Our target is a flavin reductase from Actinomycetota.

Here is the target sequence: MAHAGGTGVVGPFPPGVGDDDAARDEYDRMRRRLLWKMPSGLYVVGSTDGATRRNGMTTNWVTQISFDPKWIGIGVERDAFTHGLVEASGVFSVCLIARDDRAIVRKFTKPVEVDLQAATLNGFPYVERVTGAPILAQSVGYLDCEVRERVAAGNHTFFVGEVVDCAFLADEDTDVLRMEDTRMNYGG

And here is the starting binder: NDKEKMKKELEKMIKILHAMMKILVAIMRALHAMRKELKKEIKENSDDDDDKDKKEKQEMIEILSELTDIAQDMFFFVLDMQQKVQKMLRKLN

The two are predicted to dock like this:
Amino acid sequence: MAHAGGTGVVGPFPPGVGDDDAARDEYDRMRRRLLWKMPSGLYVVGSTDGATRRNGMTTNWVTQISFDPKWIGIGVERDAFTHGLVEASGVFSVCLIARDDRAIVRKFTKPVEVDLQAATLNGFPYVERVTGAPILAQSVGYLDCEVRERVAAGNHTFFVGEVVDCAFLADEDTDVLRMEDTRMNYGG
Amino acid sequence: NDKEKMKKELEKMIKILHAMMKILVAIMRALHAMRKELKKEIKENSDDDDDKDKKEKQEMIEILSELTDIAQDMFFFVLDMQQKVQKMLRKLN
Repeated sequence: MAHAGGTGVVGPFPPGVGDDDAARDEYDRMRRRLLWKMPSGLYVVGSTDGATRRNGMTTNWVTQISFDPKWIGIGVERDAFTHGLVEASGVFSVCLIARDDRAIVRKFTKPVEVDLQAATLNGFPYVERVTGAPILAQSVGYLDCEVRERVAAGNHTFFVGEVVDCAFLADEDTDVLRMEDTRMNYGG
Repeated sequence: NDKEKMKKELEKMIKILHAMMKILVAIMRALHAMRKELKKEIKENSDDDDDKDKKEKQEMIEILSELTDIAQDMFFFVLDMQQKVQKMLRKLN
């Protein structure tokens, strides 16, 4: 998940690059490196289909986009397992991960094993609050969201969710994970 | 002054509640690991174990599941307490 890059050589290309395949490939690689320089957090997005399916998806494509009302945007690839869950239920959670708990993010790069009776994702306990989206119990805090808008965004959907519940689950001064803490890359 | 003393005590309670949630997560993870190991033992040794041993392990799995349910309920109660304490802190500001 964090190492997923773009597929193939992608335009547009400025006039100075021309039609040469090698020049276009070099431009595309440089553009990816520049895009990876954009600072971002790193989160686990919890999702459900409203029935028996759950997922936790490590992603850095999360941002607040409004404070009245309180809205969070997430970018989700259309063929990702989480995409189908969010489309079905209209909910998602955003889990903030402690910096010293960063190893957990690699556990949520593929669809998880769910134990509904024990309420675990890959053996990690989760709780459900207002929306039913799973929240990792070891999070520093969470944002429990109901989708209000969705925008087609190339090979992703940008889901805009309203924060309908939130809380800290650890001390507020706990340092949270950033993408740069992991040497991982996504997008580009 | 009396408001400031109460505010400090409520802030201490918040820290205690966070520590409790962390402990409950550790308990839930331990319970999960124990249930997983017992289920593995039953599956891998099914032909070698007698019926009494399998029944005892299955009973232990059920107890661990009950303890997990209790730990989950405790986590929700602690979170609810935190929300009430936060409400009190807002009223003191």

All the structures and binding effects you will meet are computed, not measured, and they may be mistaken.

We begin with His32 to Ala, in the binder's first helix, where the histidine rests against the target's Thr120 and Gly123. This design is predicted to bind better and becomes the running best. Alanine only grazes the target, but the binder's Arg35 now reaches target Gln117, and its Thr68 meets target Ala118. Removing the ring may let the helices settle differently.

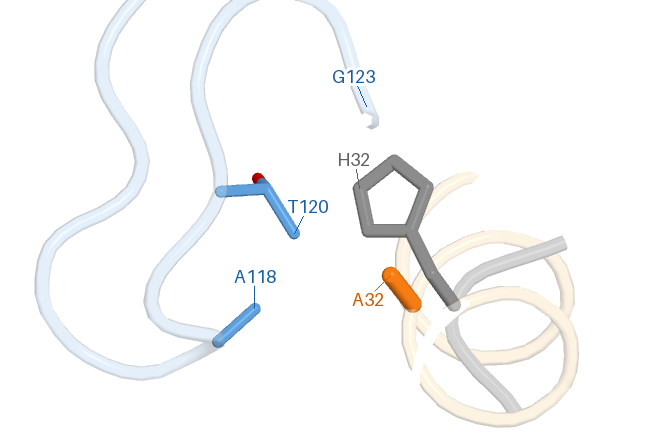
His32 to Ala near target Ala118, Thr120 and Gly123, with the old side chain gray, the new one orange and target residues blue. These views use one predicted model apiece and draw its polar contacts as dashes; the text follows the consensus of the predictions, so the two can differ.

Now take Lys15 to Arg, Met28 to Lys, Arg35 to Asn and Thr68 to Arg. On the target, Lys15 pairs with Asp171, Met28 lies against Pro125, Arg35 engages Asp115 and Gln117, and Thr68 touches Ala118. Predicted affinity decreases sharply, and the model cannot place the binder reliably. Putting charges against proline and alanine may be costly, though we cannot single out an edit.

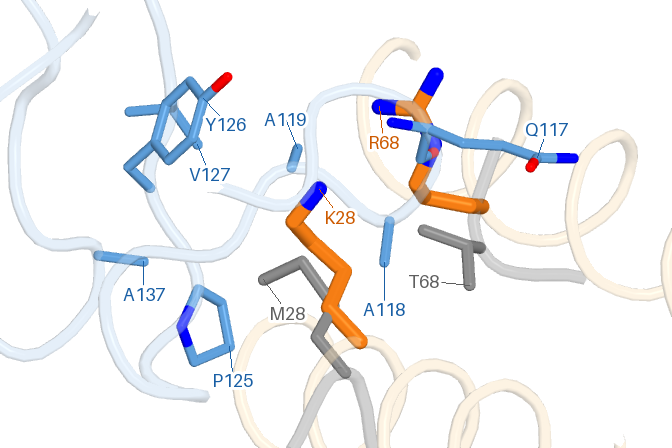
Thr68 to Arg and Met28 to Lys, with target residues including Ala118 and Pro125.

Our next design combines His18 to Val with Phe76 to Asn, in the second helix. The histidine touches target Leu169 and hydrogen-bonds to Ala170 and Asp171, while the phenylalanine covers target Val127. The calculation favors the pair, and we carry both forward. Val18 sits against Ala170. Asn76 hydrogen-bonds to target Arg129, as does the binder's Gln83, and its Asp80 adds a salt bridge. This polar network plausibly outweighs the lost contacts.

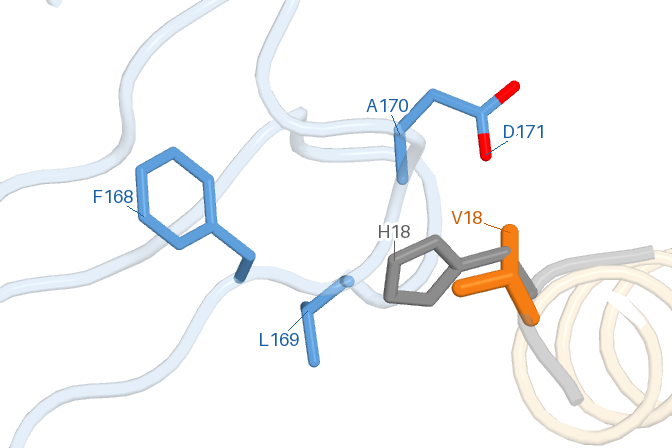
His18 to Val beside target Phe168, Leu169, Ala170 and Asp171.

Consider Val18 to Thr with Arg35 to Lys. The valine touches target Ala170, and the arginine holds target Asp115 and Gln117. By the model, this design is less likely to bind. Threonine keeps the Ala170 contact, but lysine loses the salt bridge and hydrogen bond. Either that loss or the added polarity at 18 could be responsible.

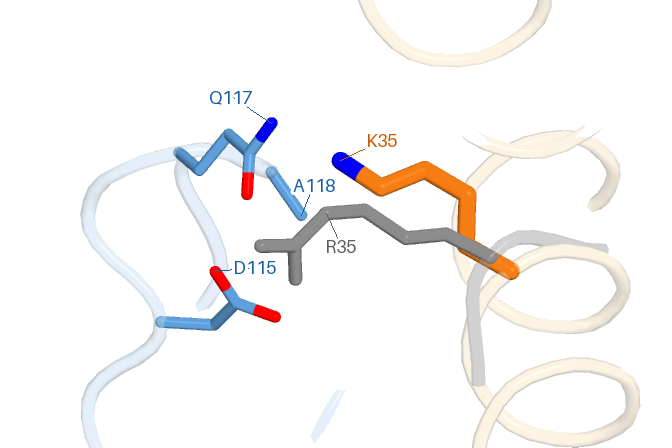
Arg35 to Lys near target Asp115, Gln117 and Ala118.

Next come Met28 to Gln and Leu79 to Ser, replacing the side chains that meet target Pro125 and target Arg129, Tyr142 and Leu169, respectively. The design is predicted to bind far worse, with no dependable placement on the target. Making both nonpolar contacts polar at once probably sacrifices too much packing.

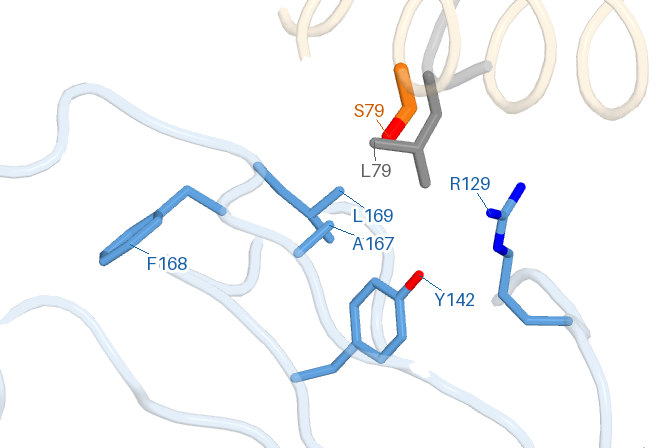
Leu79 to Ser, with target Arg129, Tyr142 and Leu169.

In the second helix, we have Thr68 to Asp, Phe75 to Tyr, Leu79 to Ile and Gln83 to Leu. On the target, Thr68 touches Ala118, Phe75 covers Val127, Ala137 and Leu169, Leu79 reaches Arg129, Tyr142 and Leu169, and Gln83 hydrogen-bonds to Arg129 and Asp165. Together, the edits are predicted to diminish binding greatly. Tyrosine adds a hydrogen bond to the Ala137 backbone, but Asp68 hardly reaches Ala118, Ile79 loses Tyr142, and Leu83 cannot make glutamine's bonds. The losses may add up.

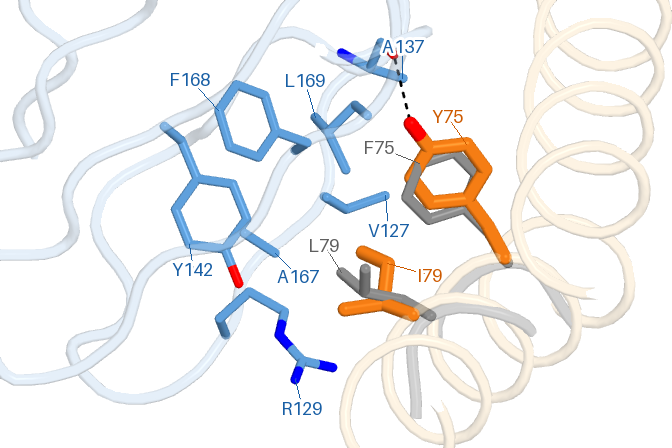
Leu79 to Ile and Phe75 to Tyr, with target Val127, Arg129, Ala137, Tyr142 and Leu169.

What about Met21 to Leu, where the methionine leans on target Leu169? Predicted affinity stays about level, and the running best stands. Leucine makes the same contact, so either nonpolar side chain seems to serve.

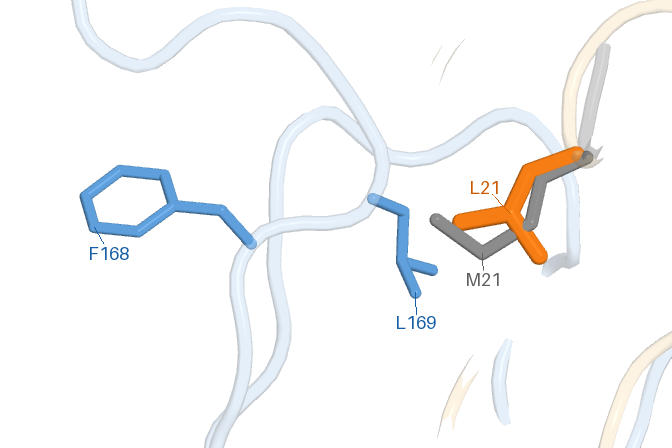
Met21 to Leu beside target Phe168 and Leu169.

Now we try Arg29 to Gln. The arginine lies along target Phe124 and Pro125 and hydrogen-bonds to Gln138. The calculation shows no real preference, so we keep arginine. Glutamine gives up Phe124 but retains the other partners, suggesting that the charge is dispensable.

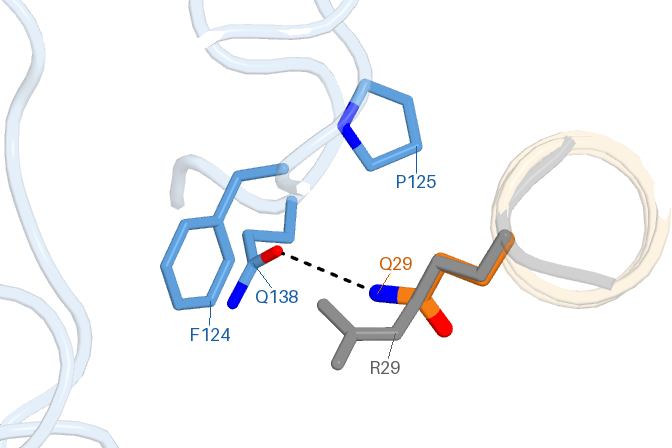
Arg29 to Gln, with target Phe124, Pro125 and Gln138.

We return to the valine against target Ala170, with Val18 to Asp. This design is predicted to bind worse. Aspartate makes little contact, and the binder's Gln82 loses its hydrogen bond to the target's Phe168 backbone. A negative charge probably suits neither the nonpolar alanine nor the neighboring Asp171.

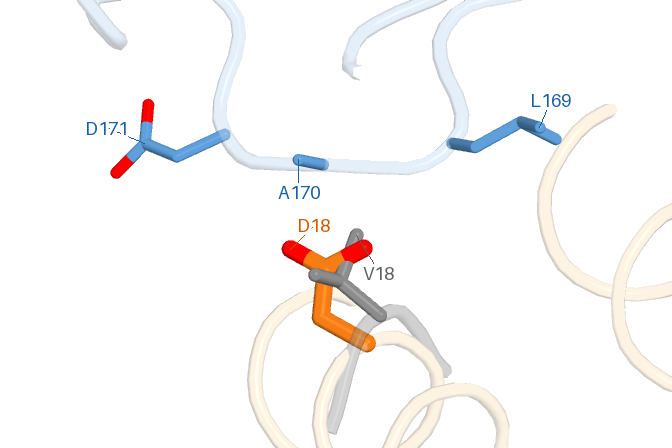
Val18 to Asp near target Leu169, Ala170 and Asp171.

Then there is Leu79 to Phe, at the contact with target Arg129, Tyr142 and Leu169. The calculation strongly disfavors it. The ring keeps those partners and adds Ala167, but its binder neighbors pay: Phe75 loses Leu169, Asn76 loses a hydrogen bond to Arg129, and Gln82 loses its bond to Phe168. The extra bulk seems to crowd them out.

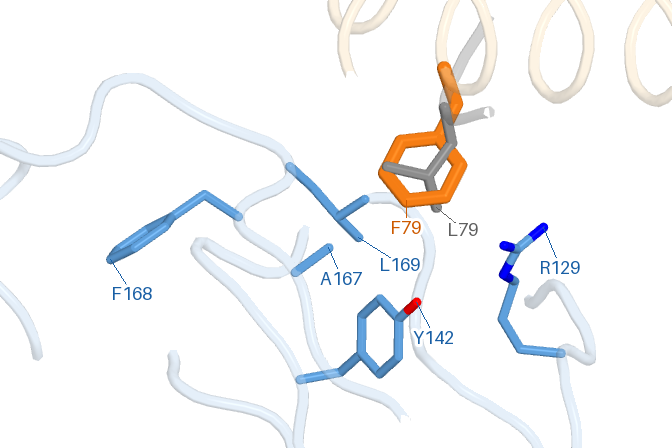
Leu79 to Phe among target Arg129, Tyr142, Ala167, Phe168 and Leu169.

Here we combine Met21 to Leu, Glu62 to Asn, Thr68 to Val and Leu79 to Thr. Met21 touches target Leu169, Glu62 has no lasting partner, Thr68 touches target Ala118, and Leu79 still meets target Arg129, Tyr142 and Leu169. Predicted affinity increases, and all four edits join the running best. Leu21 and Val68 keep their partners, Asn62 stays free, and Thr79 retains only Arg129. Elsewhere, the binder gains packing against target Ala119, Gln138 and Asp171. Valine may suit Ala118 better, and threonine may leave its neighbors room, but neither is tested alone.

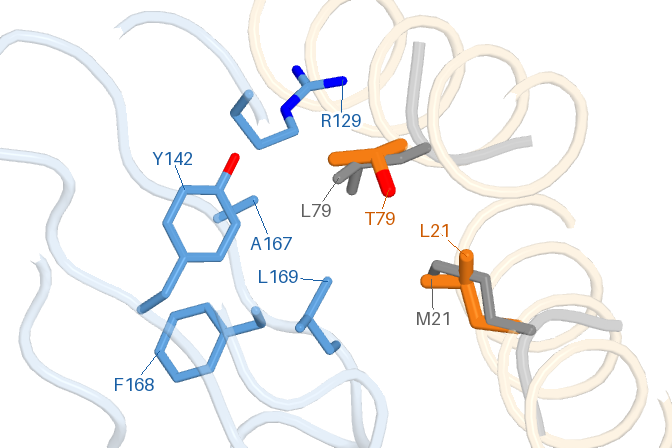
Leu79 to Thr and Met21 to Leu, with target Arg129, Tyr142 and Leu169.

Now consider Arg35 to Ile, where the arginine forms a salt bridge with target Asp115 and lies against Gln117. The edit is predicted to boost binding, and we keep it. Isoleucine packs against target Ala118, while the binder's Lys39 takes over Asp115 and hydrogen-bonds to Gln117. Its Ser65 also bonds to the Gln117 backbone. The benefit likely comes from adding nonpolar contact while a neighbor supplies the charge.

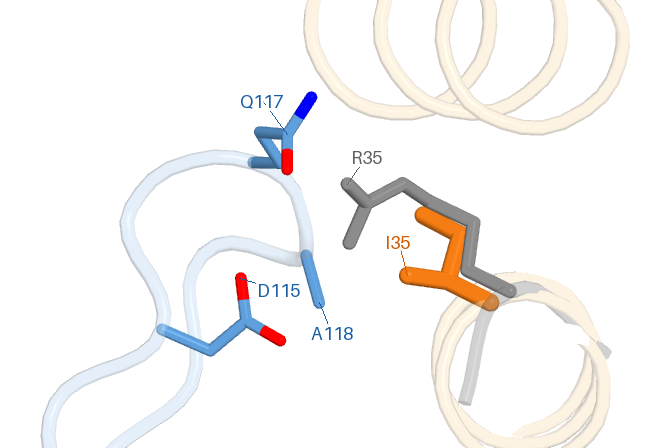
Arg35 to Ile beside target Asp115, Gln117 and Ala118.

Next is Met28 to Glu, at the contact with target Pro125. The model finds this design far less likely to bind. The binder shifts to another pose, where glutamate pairs with target Arg129 but sits near the like charge of Asp165. Pro125 apparently needs a nonpolar partner, which also fits the earlier designs carrying lysine or glutamine here.

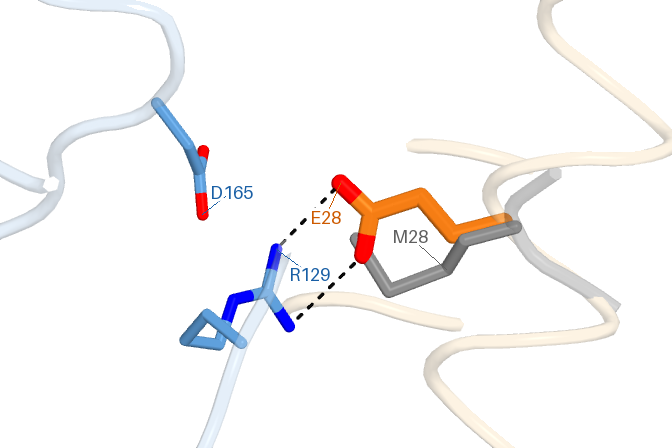
Met28 to Glu with target Arg129 and Asp165, the old binder overlaid on the new pose.

Take Arg29 to Phe, Phe75 to Val, Asn76 to Lys and Gln82 to Ile. On the target, Arg29 touches Pro125, Phe75 covers Val127, Ala137 and Leu169, Asn76 bonds to Glu128 and Arg129, and Gln82 bonds to the Phe168 backbone. Predicted affinity decreases steeply, and the binder sits differently. Phe29 now meets Arg129, Tyr142 and Leu169, Val75 and Lys76 lie by Gln138, and Ile82 makes scant contact. Removing several anchors together probably undoes the original arrangement.

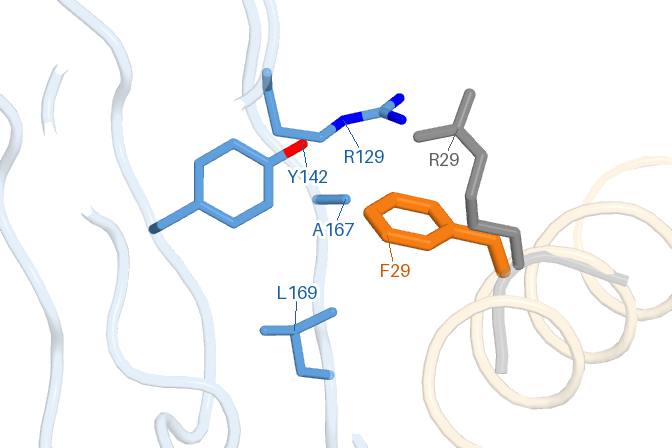
Arg29 to Phe with target Arg129, Tyr142, Ala167 and Leu169, the old binder overlaid on the new pose.

We turn to Phe77 to Ser, at a second-helix position with no consistent target contact. The design is predicted to bind about as well, and the running best is unchanged. Serine finds no partner either, which likely explains the indifference.

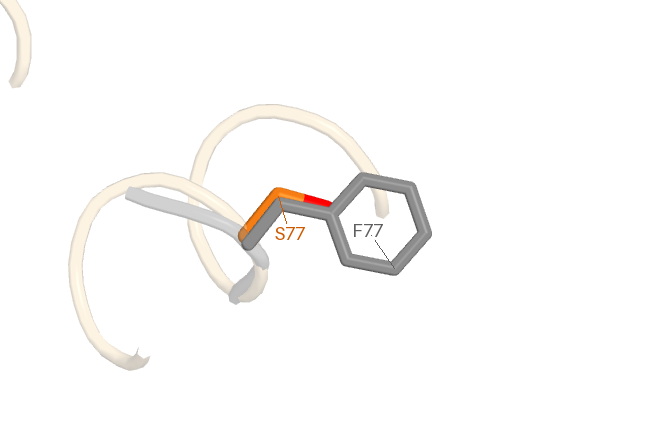
Phe77 to Ser, with no target residue close enough to draw.

So our best design overall is the one that introduces Ile35, also carrying Val18, Leu21, Ala32, Asn62, Val68, Asn76 and Thr79. It is predicted to bind far better than the starting binder, with a confidently modelled interface.

Here is its sequence: NDKEKMKKELEKMIKILVAMLKILVAIMRALAAMIKELKKEIKENSDDDDDKDKKEKQEMINILSELVDIAQDMFNFVTDMQQKVQKMLRKLN

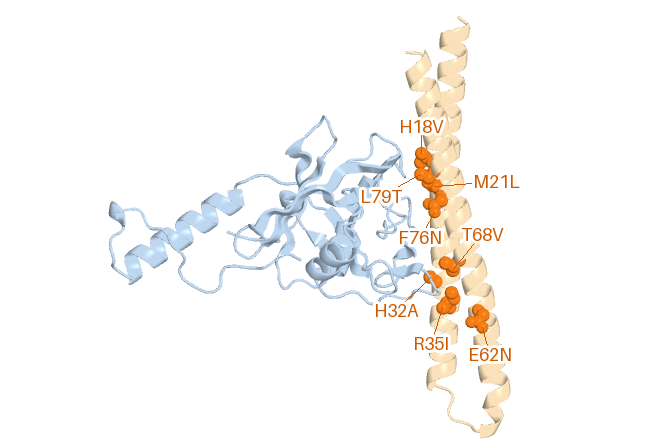
The final complex, with the target pale blue, the binder pale orange and side chains that differ from the start as orange spheres.

What, then, does this target want? The predictions favor nonpolar binder side chains along its nonpolar surface: Met28 on Pro125, Phe75 across Val127, Ala137 and Leu169, leucine or methionine at 21 on Leu169, Val25 by Ala137, Val18 on Ala170, and Ile35 and Val68 on Ala118. They also favor a small residue at 32.

Around that packing, the favored design places polar partners. The binder's Asn76, Asp80 and Gln83 engage target Arg129, with a compact Thr79 alongside. Its Lys39 pairs with target Asp115, and its Ser65, Gln72 and Gln82 hydrogen-bond to the target's backbone. Several of these residues are never edited alone, so their individual worth is uncertain.

The calculations argue against acidic residues at 18 and 28 and a bulky ring at 79. More tentatively, since those edits come in groups, they discourage other polar residues at 28, charge at 68, and nonpolar replacements for the glutamines at 82 and 83.